# Fitting a minibinder to a helical protein surface

How do you hold on to a protein surface that is partly greasy and partly charged? The site before us lies mostly on helices, where aliphatic and aromatic side chains sit close to lysines. A binder has to cover the nonpolar parts while leaving the charges either in water or beside suitable partners.

Our target is a lanthionine synthetase C-like protein from Bacteroidales: MKCFFLKYDSNLIDLLRYALLRVETLDNIGLFNGKLGTAIIFYEYSRYSKNKLYEEYASEIIDSISEIPNNLSLSLSDGLLGIGWGMSYLFFKQYIGGDIEYVLSDLDRKIISNLKSNSICVEDYFLYMKMKNSYLQNKPCDCENILNKIWHTCLII

We start from this minibinder of 66 residues: SSKELLDQYDDPAVVAVFLALEKSGGDAEKYSDEEAKKAYNKVIDNSGTFDEFQDKVKEALKEIKQ

Computed backbone of the complex, before any changes:
């Protein structure tokens, strides 16, 4: 994320303002081009810029995710596994606190139920479990590839 | 077979092991949930990639089963 912010510094504030306006009407709650991915960008920028206003924006976006749709896909990109990965990332980076197992318990039940009917997301499932375990065990996790995709899909560049 | 195995599991860690066995050509039906959980706990911190997880899970389960 840091290298990414430096790369686009000249237009970055305008991109963030547009993303904030767009998120108000964004139906996609997911990791790529969705509310959760947008919130991650705002948490990252808040820490980079040392401006807590962006943390408040990110928190409001998270709070606006009131319900997970019953027919949401399983995928990392726009589905249940992406929500699991993104929330685990927020805990891992200490952007949010609390009991991750409690917070993710209903999500995990939905994920397992969907895996019983469709097992094609095995790689995405591993990515989610690895991210959550990295938090639980306080171990390093290489997030750069996924974070770059969040950046490219959630900001208009 | 993978649908049948998933119908028996509620623990995310156990599911991860059985899915990895399925993808790597292993026999998930040979192993109990307890054995799968043990393998997960031994392996997850030492696996960077899904391919590494698959291989290490198979070896860990053979050791646990003996």

Each design changes the binder, building on the best design so far. All structures and all shifts in binding are computed predictions, unconfirmed by measurement.

## 1. L6→M and L19→N

We begin with two leucines. L6, in the binder's first helix, rests against target K116, while L19, in the second, touches target L115, V122 and Y125. The variant with L6→M and L19→N is predicted to be a far weaker binder than the starting design.

It finds no reliable position on the target. A polar amide facing three largely nonpolar side chains is the likely trouble, though the methionine may contribute.

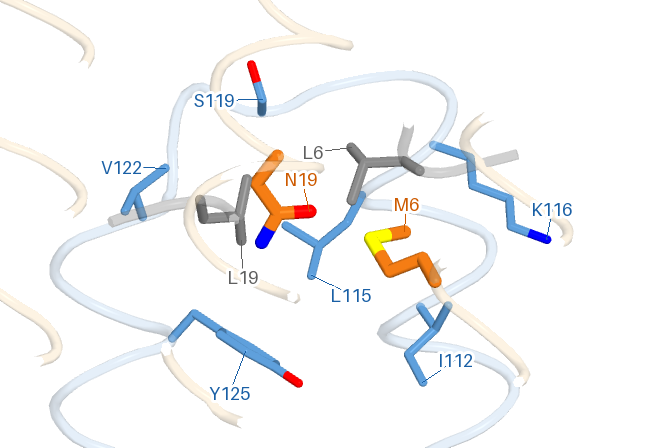
L19→N and L6→M are laid onto the earlier pose near target L115, K116, V122 and Y125, with old side chains gray, new ones orange and target residues blue. Here and below, any dashes link polar atoms that lie close in one sampled model; the discussion ignores those that don't recur across predictions.

## 2. D10→S, A36→K and A39→V

In a binder loop, D10 forms a salt bridge with target K116. A36 and A39, in the third helix, have no lasting target contact. The binding prediction for D10→S, A36→K and A39→V is essentially no change, so we keep the starting design.

S10 only grazes target I112, K36 and V39 stay clear, and binder A16 loses contact with target Y125. The salt bridge seems dispensable, perhaps because water competes well for exposed charges.

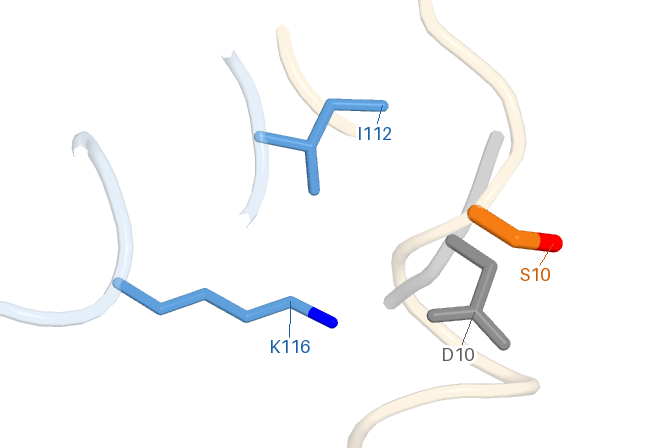
D10→S is shown with target I112 and K116.

## 3. D10→Y and A13→V

Now D10→Y replaces that same partner of target K116, and A13→V enlarges a second-helix residue that brushes target M129. With both in place, the binder is expected to underperform the starting design badly.

No trustworthy complex emerges. Since serine is tolerated at position 10, added bulk at one of these positions is a likelier cause than lost charge.

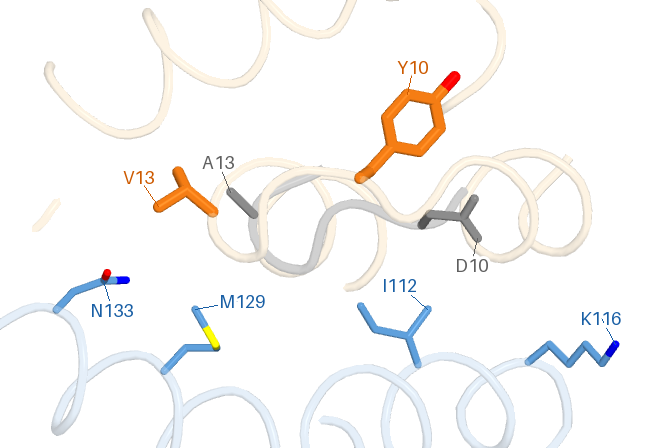
D10→Y and A13→V appear beside target I112, K116, M129 and N133.

## 4. A13→V and G26→V

Here is A13→V again, at the edge of target M129, now with G26→V at a loop position lacking any steady target contact. The computed effect is favorable for binding, and we carry both changes forward.

V13 still only brushes M129, and V26 gains no partner. Elsewhere, binder D45 adds a backbone hydrogen bond to target K130 and a salt bridge with K139, while binder S47 settles against target F126. The benefit may be indirect, and we cannot credit either valine alone. It does make tyrosine the main suspect in design 3.

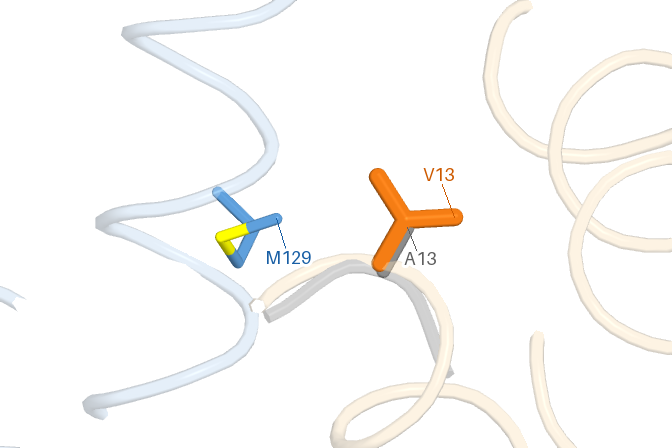
A13→V is shown next to target M129.

## 5. P12→H, S47→L and T49→W

P12, in the second helix, touches target D108, I112 and M129 and makes a backbone hydrogen bond to Y125. In a binder loop, S47 contacts target F126 and K130, and T49 skims F126. The P12→H, S47→L and T49→W variant is modelled as a much weaker binder than the best design so far.

Its placement is uncertain. All three side chains grow, so crowding is plausible, as is a cost from losing proline's rigidity.

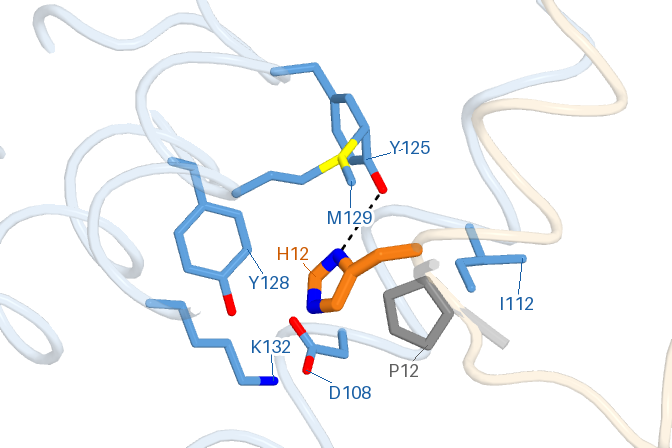
P12→H is drawn among target D108, I112, Y125 and M129.

## 6. V15→E, N46→L and F50→I

V15, in the second helix, lies against target I112 and Y125. Loop residue N46 grazes target K130, and F50, in the fourth helix, covers target V122, E123 and F126. The prediction for V15→E, N46→L and F50→I is a large loss of binding.

We get no dependable pose. Burying a carboxylate and removing an aromatic ring could each be costly on this greasy patch.

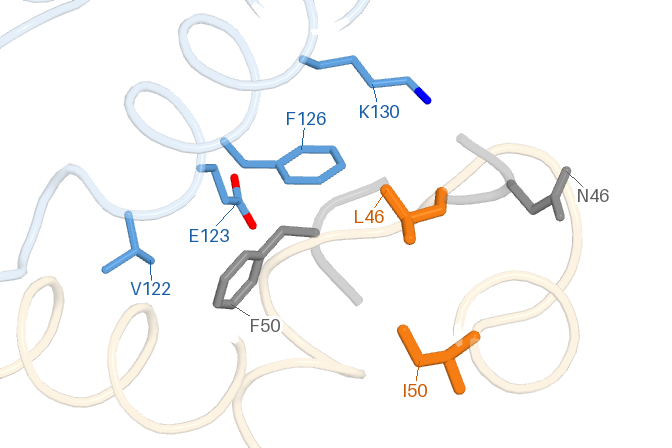
N46→L and F50→I are laid onto the earlier pose beside target V122, E123, F126 and K130.

## 7. L6→E and F50→I

F50→I again removes the ring facing target V122, E123 and F126. With it comes L6→E, where leucine meets target K116 through packing and a backbone hydrogen bond. With this pair, the binder is predicted to fall far short of the best design so far.

Again the complex is poorly defined, although glutamate might in principle pair with lysine. Suspicion falls on the recurring F50→I, but we have not seen it alone.

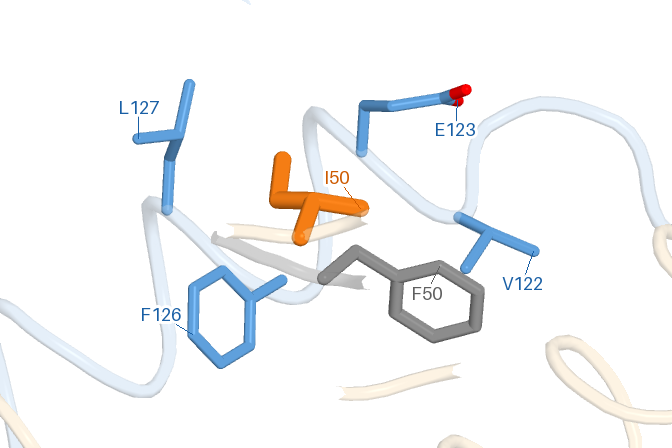
F50→I is shown with target V122, E123, F126 and L127.

## 8. V13→L and L19→I

Consider two changes in the second helix: V13→L, at the fringe of target M129, and L19→I, against target L115, V122 and Y125. The modelled effect is strongly unfavorable for binding.

Yet L13 now presses on M129, and I19 keeps the same neighbors. The losses lie farther off, in hydrogen bonds from binder I44 and D45 to target K130, and from D45 to target N133. Perhaps reshaping the helix surface shifts how that loop sits.

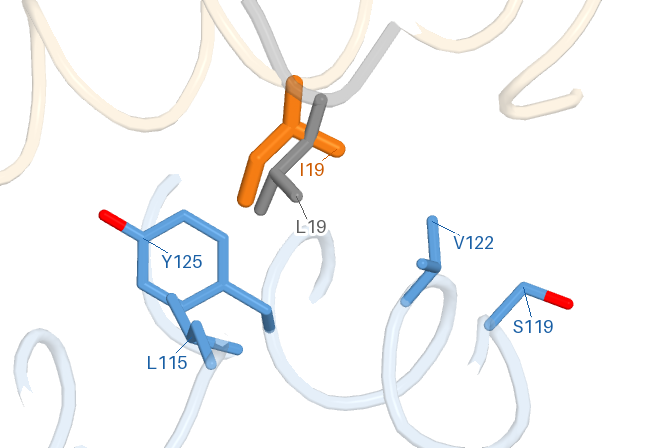
L19→I appears among target L115, S119, V122 and Y125.

## 9. D7→S, A16→L and K23→Q

D7, in the first helix, leans on target K116. In the second, A16 touches target Y125 and K23 touches target V122. The D7→S, A16→L and K23→Q variant is predicted to be a stronger binder, and it becomes the best design so far.

L16 spans target Y125, F126 and M129, while S7 and Q23 keep only glancing contact. Target K116 gains a backbone hydrogen bond from binder Y9 and regains its salt bridge with binder D10, although binder P12, L19 and D45 each give up some contact. Leucine filling nonpolar space is an attractive explanation, but all three changes arrive together.

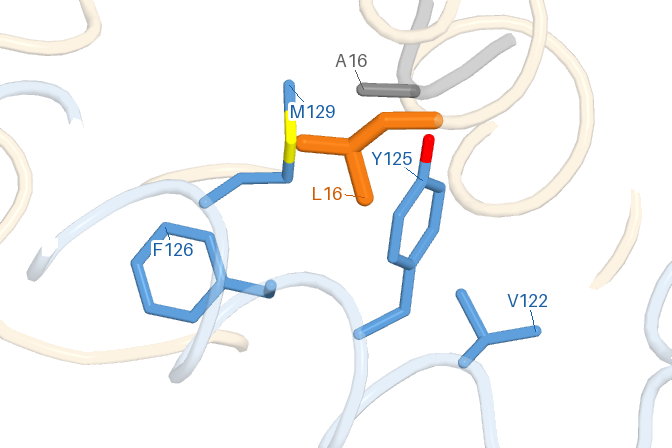
A16→L is drawn with target V122, Y125, F126 and M129.

## 10. V13→K and A36→L

V13→K puts a charge where valine skims target M129, and A36→L alters a third-helix position off the interface. The computed verdict on binding is a loss.

Neither new side chain gains a partner. Binder I44 loses its hold on target F126 and K130, though binder G48 picks up a backbone hydrogen bond to K130. The contacts don't explain why this loop responds.

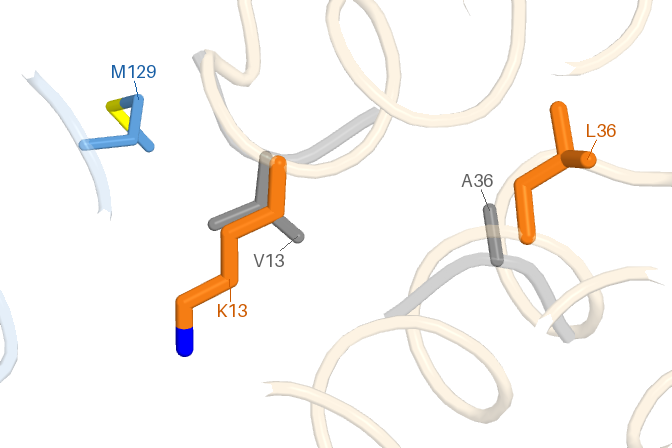
V13→K and A36→L are shown with target M129.

## 11. V13→F, L16→V and I64→M

V13 grazes target M129, L16 covers target Y125, F126 and M129, and I64, in the fourth helix, has no regular target partner. With V13→F, L16→V and I64→M in place, the binder is expected to underperform the best design so far by a wide margin.

F13 reaches target M129 and L136, and V16 keeps leucine's neighbors. However, binder L6, Y9 and D10 lose their polar links to target K116. Extra bulk at position 13 may disturb the overall fit.

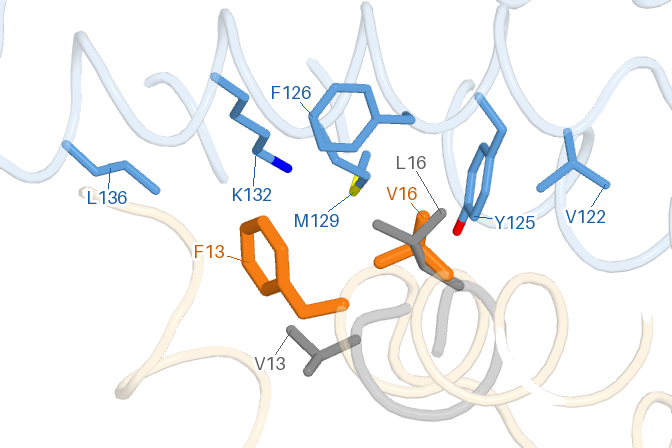
L16→V and V13→F appear beside target Y125, F126, M129 and L136.

## 12. Y9→L and D10→E

Both of these loop residues engage target K116, Y9 through a backbone hydrogen bond and D10 through its salt bridge. The predicted effect of Y9→L and D10→E is about neutral for binding, and neither is kept.

L9 preserves the backbone bond, which need not depend on the side chain. E10 hardly reaches K116, and binder L6 loses its hydrogen bond there. Again, the salt bridge looks optional.

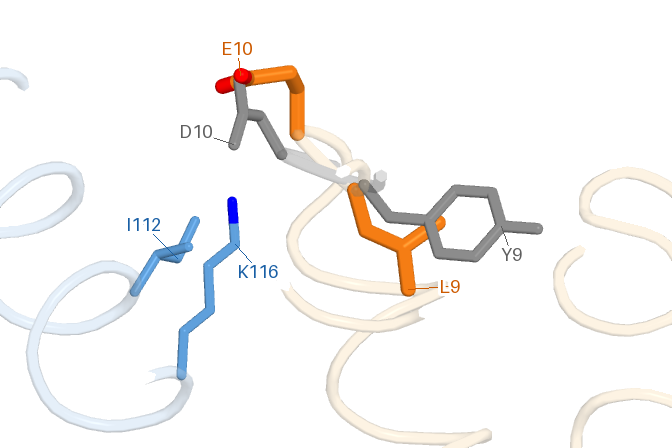
Y9→L and D10→E are drawn near target I112 and K116.

## 13. K3→G, L6→I and D45→K

In the first helix, K3 hydrogen-bonds to the backbone of target S117, and L6 holds target K116. Loop residue D45 bonds to target K130 and N133 and lies against K139. The K3→G, L6→I and D45→K variant is modelled as a weaker binder than the best design so far.

G3 loses the S117 bond, and I6 touches target L115 and K116 without hydrogen bonding. K45 keeps the backbone bond to K130 but trades N133 and K139 for target Q137. Repulsion among lysines could contribute, as could glycine loosening the helix.

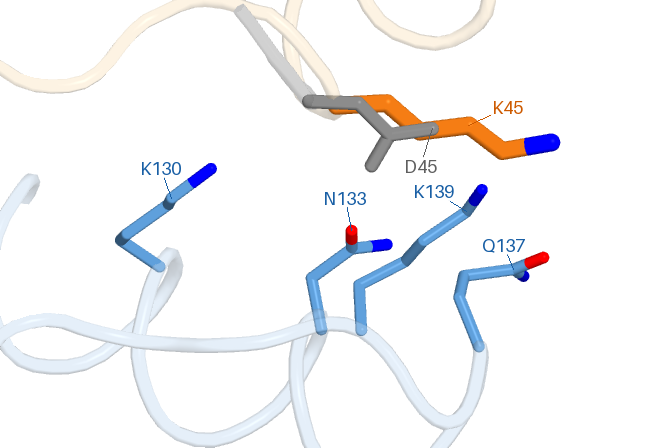
D45→K is shown with target K130, N133, Q137 and K139.

## 14. L16→I and S47→N

L16→I moves a branch in the side chain facing target Y125, F126 and M129. S47→N enlarges the loop residue that touches target F126 and makes a backbone bond to K130. The binding prediction is a heavy loss.

I16 retains the same partners, but N47 now bonds to the backbone of target D142. New hydrogen bonds form nearby, while binder L6, Y9 and P12 lose theirs. This suggests a shifted fit, which either change could cause.

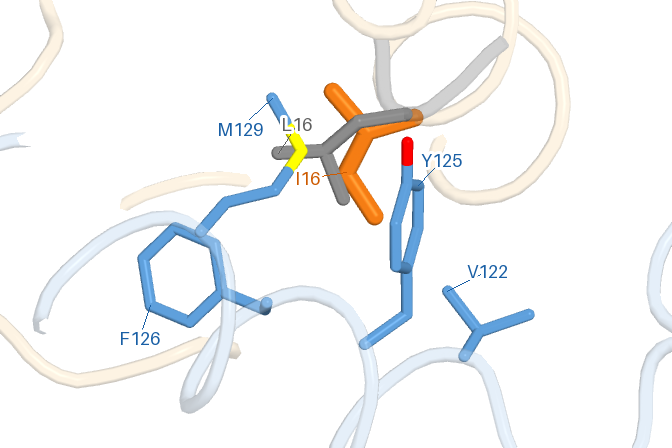
L16→I appears against target V122, Y125, F126 and M129.

## 15. S2→N, L16→V and G48→D

S2, in the first helix, brushes target S119, and loop residue G48 brushes target F126. L16 spans target Y125, F126 and M129. With S2→N, L16→V and G48→D, the binder is predicted to trail the best design so far.

N2 has no stable contact, and D48 only skims target F126 and K130. Both V16 and binder S47 lose their packing against F126, so poorer coverage of that ring is a reasonable guess.

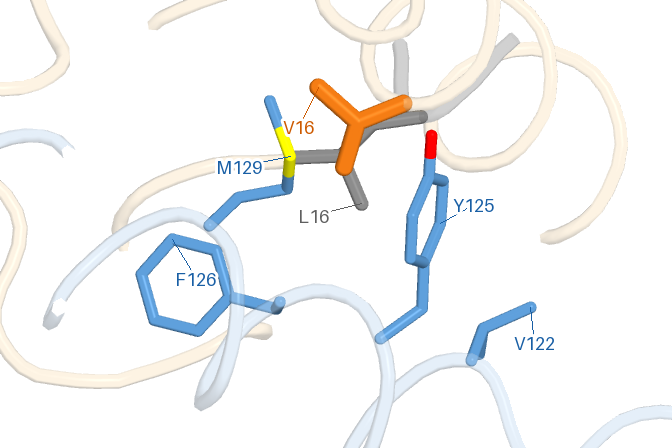
L16→V is drawn beside target V122, Y125, F126 and M129.

## 16. D10→S and V43→A

We return to D10→S, at the salt bridge with target K116, alongside V43→A, at a third-helix position without lasting target contact. The computed effect is roughly neutral for binding, so the best design so far stands.

S10 grazes target I112, A43 stays clear, and binder Y9 loses its bond to K116. As in design 2, the charge appears to add little.

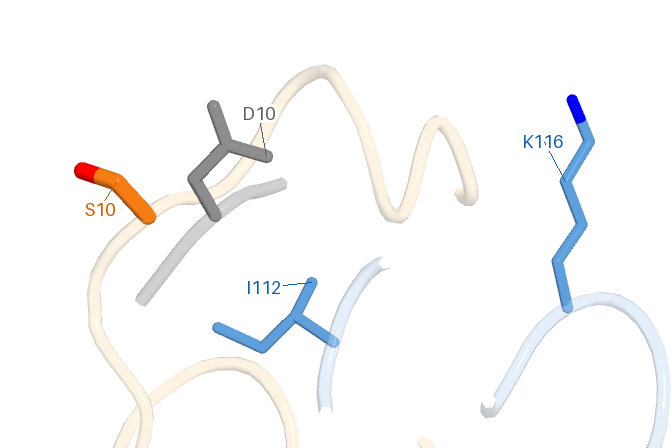
D10→S is shown near target I112 and K116.

## 17. K3→R and F53→M

K3 bonds to the backbone of target S117, while F53, in the fourth helix, rests on target F126. The K3→R and F53→M variant is predicted to be a far weaker binder than the best design so far.

R3 only brushes target K116 and S117, and M53 still meets F126. Binder L6 releases K116, and binder I44 loses packing against target K130. Flexible methionine may support the interface less well than a ring, but we cannot separate its effect from arginine's.

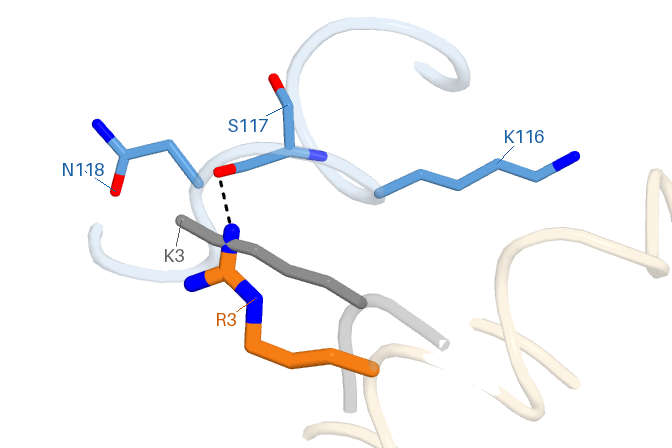
K3→R appears with target K116, S117 and N118.

## What this target wants from a binder

The best overall is design 9, which carries D7→S, A13→V, A16→L, K23→Q and G26→V. It has a confidently modelled interface and is predicted to bind far better than the start.

Here is its sequence: SSKELLSQYDDPVVVLVFLALEQSGVDAEKYSDEEAKKAYNKVIDNSGTFDEFQDKVKEALKEIKQ

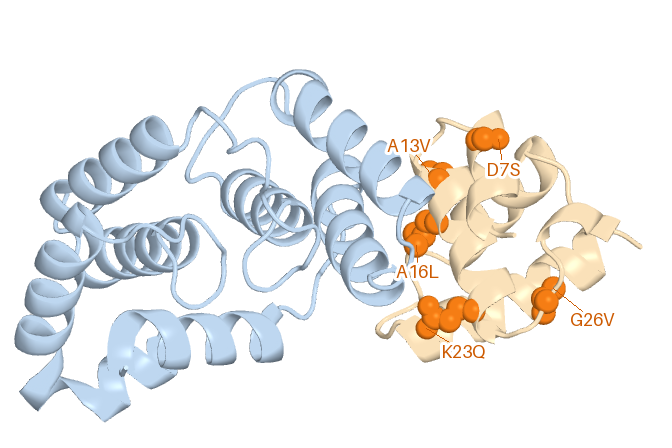
The whole final complex shows the target in pale blue and the binder in pale orange, with side chains that differ from the start as orange spheres.

The predictions favor a nonpolar center. Binder P12, V15, L16 and L19 cover target I112, L115, V122, Y125, F126 and M129, while the rings of binder F50 and F53 meet F126. Shape appears to matter: designs with isoleucine or valine in place of these leucines fare worse, even when those positions keep the same neighbors.

Around that center, they favor polar anchors. Binder K3, L6 and Y9 engage target K116 and S117 through hydrogen bonds involving backbone atoms. Binder I44, an acidic D45 and a small S47 hold the region around target K130 and N133. Position 10 accepts serine or glutamate without a salt bridge.

Because every design combines changes, the warnings are inferences. The predictions argue against polar residues at binder positions 15 and 19, tyrosine at 10, side chains larger than valine at 13, added bulk at 47, a positive charge at 45, and giving up the rings at 50 and 53.